The target was the Radical SAM core domain of tRNA-2-methylthio-N(6)-dimethylallyladenosine synthase from Acinetobacter baumannii.

Target sequence: RVEGFKAFVSIMEGCSKYCSFCVVPYTRGEEVSRPLDDVLAEIAGLAEKGVREISLLGQNVNGYRGETFEGGICTFPELLRLVAEIPGIGRLRYTTSHPLEFSDELIQCYEDLPQMVSHLHLPVQSGSNDVLKAMKRNHTIDVYIDKIAKLRKIRPDMHLSSDFIIGFPGETDENFAETLQFIKDLDFDHSYSFVYSKRPGTPASDLPDTTPEHVKKERLAQVQQVIKQSSIE

Starting nanobody, numbered sequentially: QVKLEESGGGLVQAGRSLRLSCAASEHLSSSVLAGWFRQAPGKERESVAVIILSTDITSYADSVKGRFTISRDNAKKTLYLQMNSLKPEDTAVYYCAAPDRSFLRWKSWGQGTQVTVSS

A model of the two together, with the target as the first chain:
């Protein structure tokens, strides 16, 4: 980190991903991307004031589709490539992403842009395809693993973090074992894990939740121990 | 496709000034941004200055801040880099560039103009 300032720049609001546990699409609305010129002007102004690290913010920044001055559309990988050429910006990161839009173009940015930091927070939520389907995440574990493998080939020193929801309705002992093994196999670092909490107004709030609370807490403890062990190693 | 041609380089003594020009085959204001870049022998190309064409907001590398000024003249389809108080470390081939309209990528590189600053 350069001695100086980092800044957070919002590039979008809302989320068009309707995961069964998430309230964001229902409370903040559909995705709205800031115009490209506004984002670039803000970052250039920050760089002039001595900012050297930019964190791009949004509920799903991978889905950025900013309107250009000429009426075209700028995608998130294209935005990164433009921002990387603003003088003085030495580090680029983003905080919220979805595996669905973690494209080959975005992965290529990690090879092409030295400014991209070697840490990625890419929420997977569960290591079980059954649980992912119930969550309406719209991807499989195999797709997630393939994307991470491509990224780590480019950046062998990549630190990966995620969120994990434990005890989601319908999660079986076998599903949980799959998640635990998945975490070991991918070597997650500094991830967040939580027992599922029912959110009124979400589709998941209507699902039968038959797992006893003490089982959920035991599962959480196991996940936290595996994540802690991976971080030490 | 925008064609770009740099000019105004040369050999100068440290402390002196040069003004680089970049002539564009098409109107620069139809691009999102434009910039000047440089590449010294054995080093990677680096961004020197950029201008956001819709707002005229500019940004400069720390090594040139206060000494270099990027500007443009839309009527002449020209981008400029005024380089004051030149140092031997500024010796490089200087390029202007603008993103390709269709893909918003830095593809429209000129051939460059050599700037050599002698001590």
């Amino acid at each position: 980190r350069v001695e100086g300032f980092k800044a957070f720049v919002s590039i979008m609001e809302g989320c068009s991903k309707y995961c069964s546990f998430c309230v964001v699409p229902y409370t903040r609305g559909e995705e709205v991307s800031r115009p490209l010129d506004d984002v670039l002007a803000e970052i250039a102004g920050l760089a002039e004031k001595g900012v050297r690290e930019i964190s791009l913010l949004g509920q799903n920044v991978n889905g950025y589709r900013g309107e250009t001055f000429e009426g075209g559309i700028c995608t998130f990988p294209e935005l990164l490539r433009l921002v990387a050429e603003i003088p003085g910006i030495g580090r680029l990161r983003y905080t919220t992403s979805h595996p669905l839009e973690f494209s080959d173009e975005l992965i290529q940015c990690y090879e092409d842009l030295p400014q991209m930091v070697s840490h990625l927070h890419l929420p997977v939520q569960s290591g079980s395809n059954d649980v992912l389907k119930a969550m309406k995440r719209n991807h499989t574990i195999d797709v997630y693993i393939d994307k991470i493998a491509k990224l780590r080939k480019i950046r062998p020193d990549m630190h990966l973090s995620s969120d994990f929801i434990i005890g989601f309705p319908g999660e079986t002992d076998e599903n949980f074992a799959e998640t635990l093994q998945f975490i070991k196999d991918l070597d997650f670092d500094h991830s967040y894990s939580f027992v599922y909490s029912k959110r009124p107004g979400t589709p998941a709030s209507d699902l039968p939740d038959t797992t006893p609370e003490h089982v959920k807490k035991e599962r959480l403890a196991q996940v936290q121990q595996v994540i802690k062990q991976s971080s030490i190693e | 496709q925008v064609k770009l041609e740099e000019s105004g380089g040369g050999l100068v003594q440290a402390g002196r000034s040069l003004r680089l020009s970049c002539a564009a085959s098409e109107h620069l204001s139809s691009s999102v941004l434009a910039g000047w870049f440089r590449q010294a022998p054995g080093k990677e190309r680096e961004s020197v200055a950029v201008i956001i064409l819709s707002t005229d907001i500019t940004s400069y590398a720390d090594s040139v801040k206060g000494r270099f000024t990027i500007s443009r003249d839309n009527a002449k389809k020209t981008l400029y880099l005024q380089m004051n108080s030149l140092k031997p470390e500024d010796t490089a081939v200087y390029y202007c560039a603008a993103p390709d309209r269709s893909f918003l990528r830095w593809k429209s590189w000129g051939q460059g103009t050599q700037v050599t600053v002698s001590s």

All structures and binding effects described here were computed, and none was measured.

## Design 1: S54L and R101Y

Binder S54, in CDR2, hydrogen-bonded to target D37 and touched F69, while R101, in CDR3, had no steady partner. On the prediction, I'd call this pair a heavy loser against the starting nanobody, which remained the template for further swaps. No reliable pose emerged. Leucine's side chain cannot hydrogen-bond, which may have contributed.

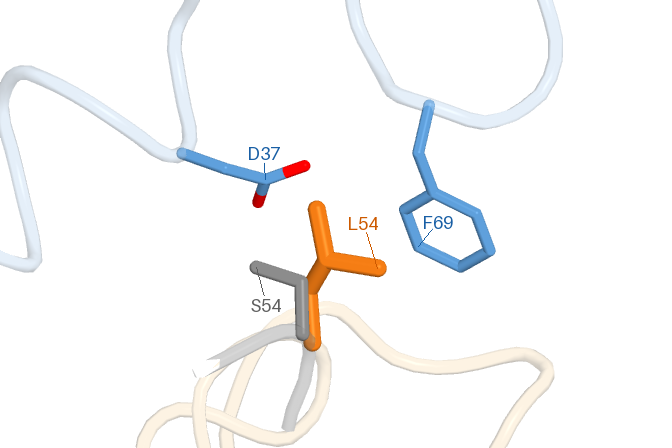
S54L near target D37 and F69, with the old side chain gray, the new one orange and target residues blue. Each close-up shows one of several predicted models, with close polar atoms joined by dashes; a bond that most other predictions lack is treated as absent in the text.

## Design 2: L33I and R101Y

R101Y was next paired with a swap at CDR1 residue L33, which rested against target L82. Introducing both brought a steep decline in predicted binding. The binder could not be placed confidently, so contacts offered no explanation.

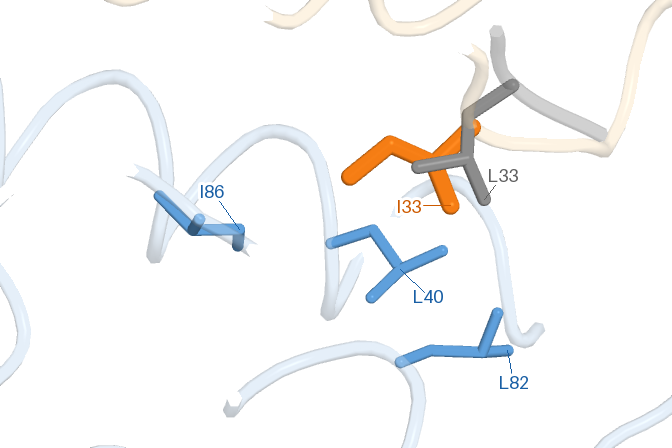
L33I near target L40, L82 and I86.

## Design 3: S54L and K107R

Leucine again replaced the serine bonded to target D37, alongside a swap at CDR3 residue K107, which had no lasting contact. The nanobody ended up a far weaker predicted binder, with an uncertain pose. Two poor results sharing S54L cast suspicion on losing the hydrogen bond, though neither isolated it.

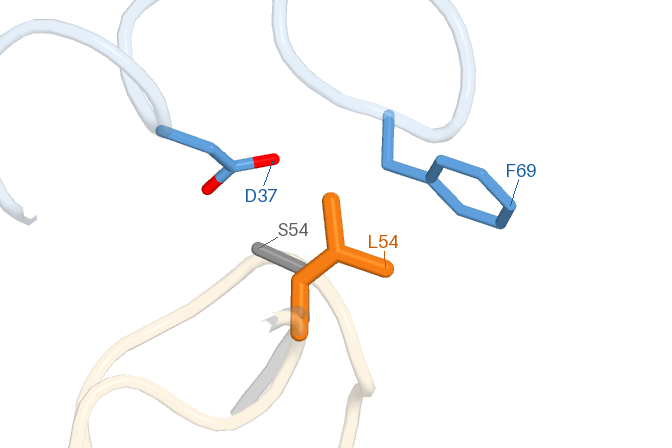
S54L beside target D37 and F69.

## Design 4: P99I and R101Y

Both swaps fell in CDR3, where P99 touched target L82 and R101 lacked a partner. The variant's predicted engagement intensified, and it became the template.

I99 kept the L82 contact, while Y101 hydrogen-bonded to target D37 and lay against T68, F69 and E70. Binder W106 gained a hydrogen bond to target E85, although V32, F37 and V50 of the binder lost some packing. Tyrosine plausibly suited this patch by combining a broad ring with a hydroxyl. Since R101Y had also appeared in two poor designs, any benefit probably depended on the accompanying swap.

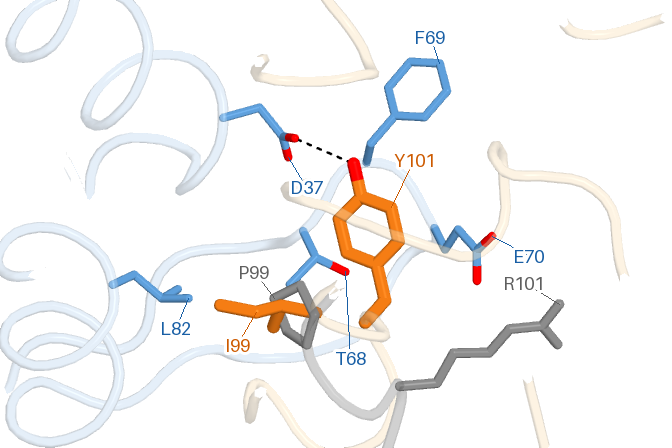
R101Y and P99I with target D37, T68, F69, E70 and L82.

## Design 5: L33I and Y101F

In the new template, binder L33 only grazed target L40 and L82, and Y101 bonded to D37. Together, these swaps sharply decreased predicted affinity and left no dependable pose. Removing the tyrosine hydroxyl was a plausible cause, but L33I had also featured in an earlier decline.

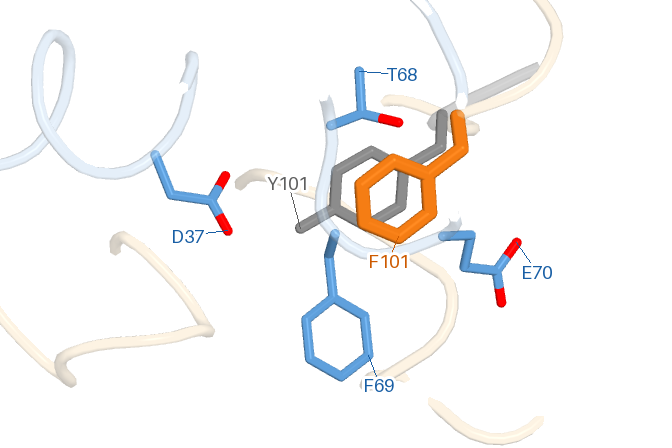
Y101F with target D37, T68, F69 and E70.

## Design 6: I52D and S54Q

In CDR2, I52 touched target L40 and A41, and S54 bonded to D37. I'd call this pair a loser for predicted binding, by a wide margin. The pose was unresolved, but aspartate would have put a charge against nonpolar side chains, and glutamine may have been too long to replace serine.

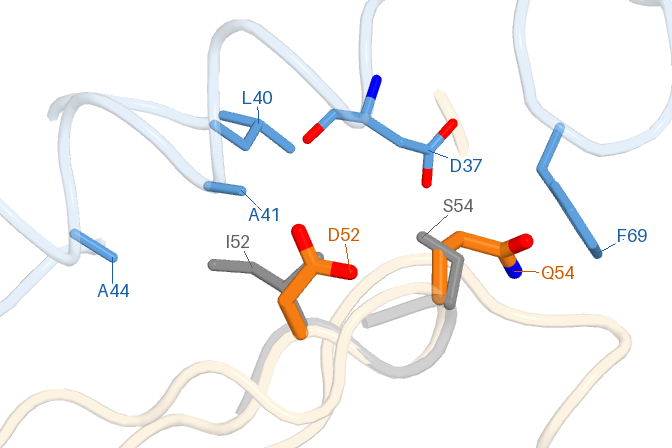
S54Q and I52D laid onto the template's pose, with target D37, L40, A41, A44 and F69.

## Design 7: I52F and Y101F

Phenylalanine replaced both I52, beside target L40 and A41, and Y101, bonded to target D37. The result was a large decline in computed binding.

F52 touched target L40 and I86, while F101 left D37 to lie against T68, I73, C74 and E78. Binder S54 lost its packing against target D37, and S59 its hydrogen bond to E48. Extra bulk at 52, the missing hydroxyl at 101, or both seemed to have shifted the interface.

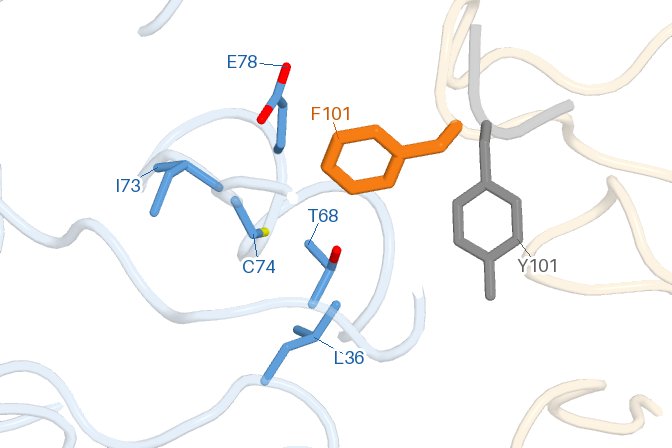
Y101F with the old binder laid onto the new pose, showing target L36, T68, I73, C74 and E78.

## Design 8: L33F and Y101P

Binder L33 had brushed target L40 and L82, while Y101 spanned D37 and T68 through E70. With these swaps in, the nanobody came out a weaker predicted binder.

F33 sat more firmly against L40 and L82, but P101 reached only F69 and E70, and binder W106 lost its hydrogen bond to target E85. The added packing apparently did not repay those losses.

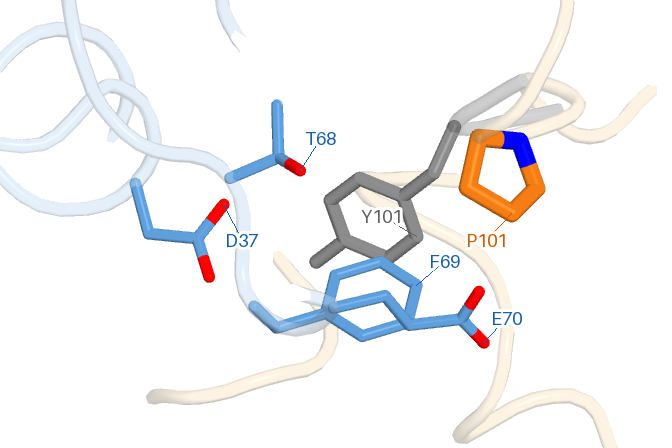
Y101P beside target D37, T68, F69 and E70.

## Design 9: Y101W and F103L

These CDR3 swaps replaced Y101, bonded to target D37, and F103, which had no steady contact. Modelled engagement faded sharply.

W101 covered the same target residues as tyrosine but made no hydrogen bond to D37, and L103 found no partner. This suggested that ring packing alone was insufficient, although an indirect effect of F103L remained possible.

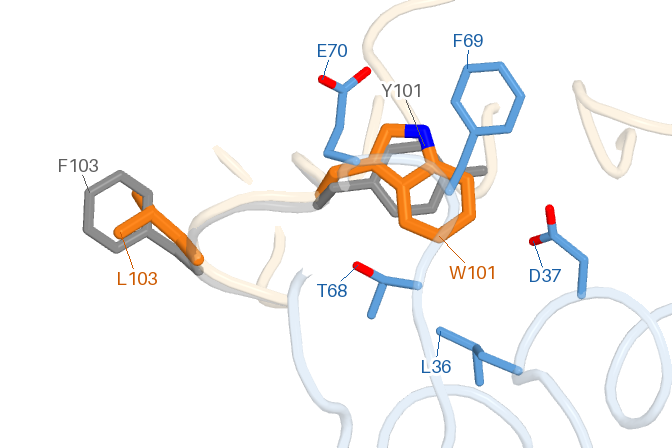
Y101W and F103L with target L36, D37, T68, F69 and E70.

## Design 10: S30N and T55S

S30 in CDR1 lightly touched target E70, and T55 in CDR2 skimmed target A41. These changes increased the binder's predicted affinity, and both were carried into the new template.

N30 and S55 made the same marginal contacts, while binder I57 gained packing against target A44. CDR2 may have settled differently, but the contacts did not clearly explain the gain.

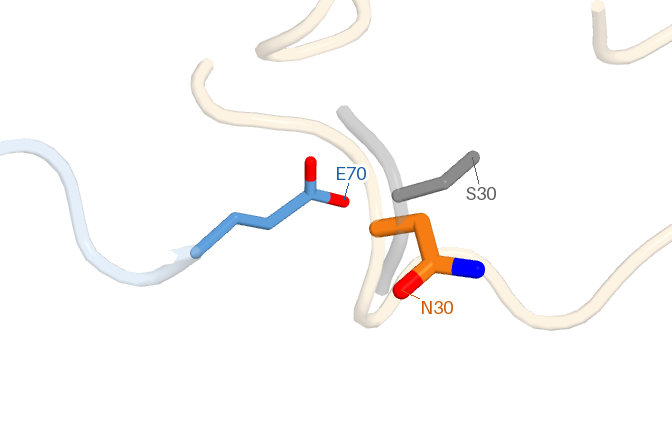
S30N beside target E70.

## Design 11: V50A and S54D

In CDR2, V50 rested on target P87 and S54 bonded to D37. I'd call the pair a major loser for predicted binding.

A50 still touched P87, but D54 lost the hydrogen bond and placed a negative charge beside D37. Repulsion was the likeliest reason, though the smaller side chain at 50 may have contributed.

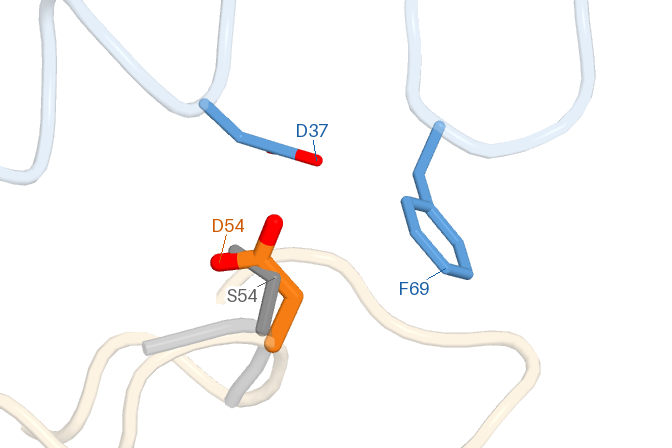
S54D near target D37 and F69.

## Design 12: I52W and Y101N

Binder I52 leaned on target L40, and Y101 covered D37 and T68 through E70. Introducing these swaps gave a steep drop in expected binding, with no trustworthy pose. Tryptophan may have crowded L40, and asparagine probably lacked tyrosine's reach.

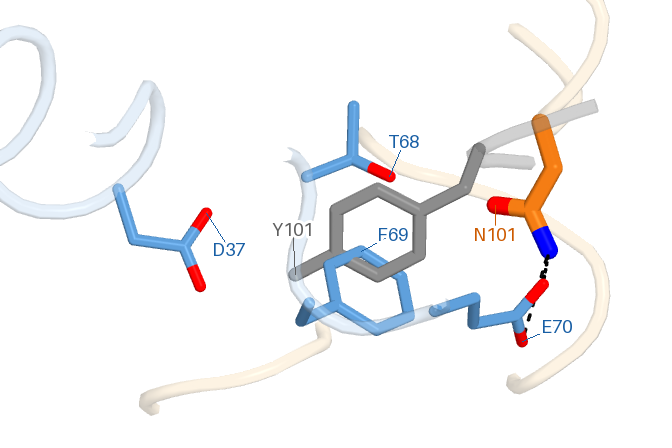
Y101N with target D37, T68, F69 and E70.

## Design 13: S54N and I99V

Binder S54 bonded to target D37, and I99 touched L82. With both swapped, the nanobody was predicted to bind much like the template, which was kept.

N54 preserved the hydrogen bond, V99 still met L82, and binder F37 regained contact with target E85. Each replacement apparently retained the chemistry its position needed.

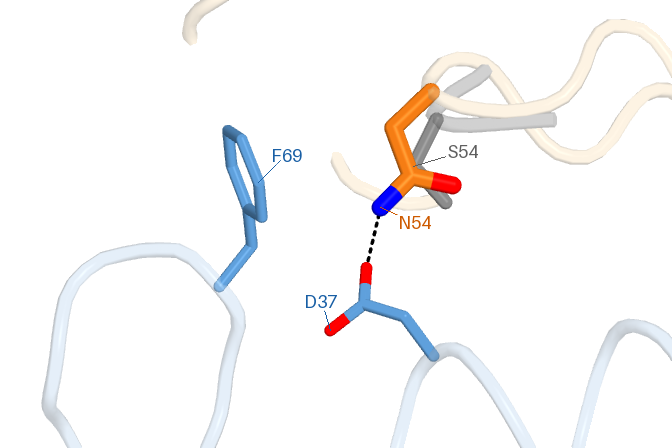
S54N beside target D37 and F69.

## Design 14: Y101R and L104D

In CDR3, Y101 bonded to target D37, and L104 lay against target C74 and E78. The variant's computed engagement fell away steeply.

R101 formed a salt bridge with target E70 but gave up tyrosine's other contacts. D104 had no stable partner, perhaps repelled by E78. Binder F103 picked up target E78 and L82, while binder S54 and I57 lost packing. The new contacts seemed too little to compensate.

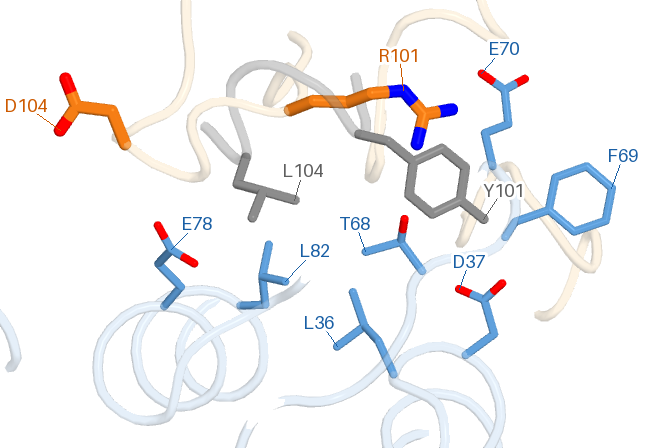
Y101R and L104D with target L36, D37, T68, F69, E70, E78 and L82.

## Design 15: I57V and Y101T

I57 in CDR2 touched target A41 and A44, while Y101 covered the patch around D37. The two swaps decreased the binder's predicted affinity.

V57 retained only A41, and T101 merely grazed target T68. Both side chains were probably too short to maintain the earlier contacts.

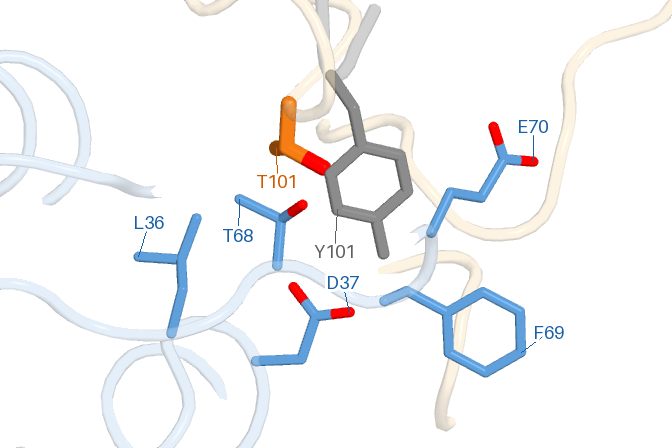
Y101T near target L36, D37, T68, F69 and E70.

## The overall best design

Design 10, carrying S30N, T55S, P99I and R101Y, was the best. It was predicted to bind far better than the starting nanobody, with moderate confidence in its modelled interface.

Final sequence: QVKLEESGGGLVQAGRSLRLSCAASEHLSNSVLAGWFRQAPGKERESVAVIILSSDITSYADSVKGRFTISRDNAKKTLYLQMNSLKPEDTAVYYCAAIDYSFLRWKSWGQGTQVTVSS

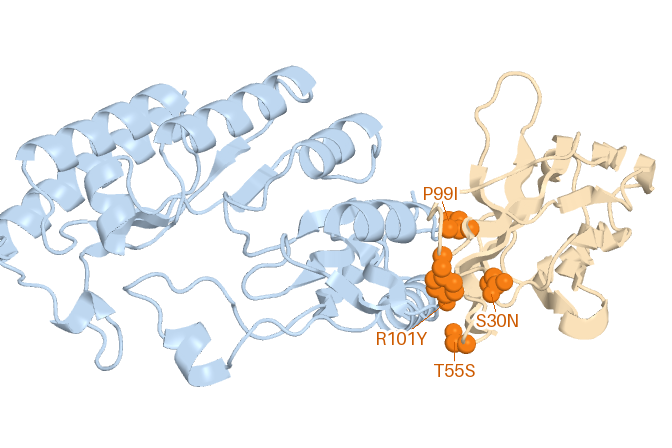
The whole final complex, with the target pale blue, the binder pale orange and side chains differing from the start as orange spheres.

## What the target wanted from a binder

The predictions favored neutral hydrogen-bond donors facing target D37: serine or asparagine at binder position 54, and tyrosine at 101, whose ring also covered target T68 through E70. They favored medium-sized nonpolar side chains for packing, with binder V50 on target P87, I52 on L40, I57 on A41 and A44, isoleucine or valine at 99 on L82, and L104 on C74 and E78. Binder N30 and S55 were favored as a pair, for unclear reasons.

Hydrogen bonds from binder S59, Y60 and W106 to target P87, E48 and E85, respectively, also supported the modelled interface, as did a salt bridge from binder D62 to target R52. Those positions were never varied.

The predictions disfavored designs with aspartate at binder positions 52, 54 or 104, aromatic bulk at 52, leucine or glutamine at 54, isoleucine at 33, or any tested replacement for Y101. Because swaps always came in pairs, each single-position preference remained an inference.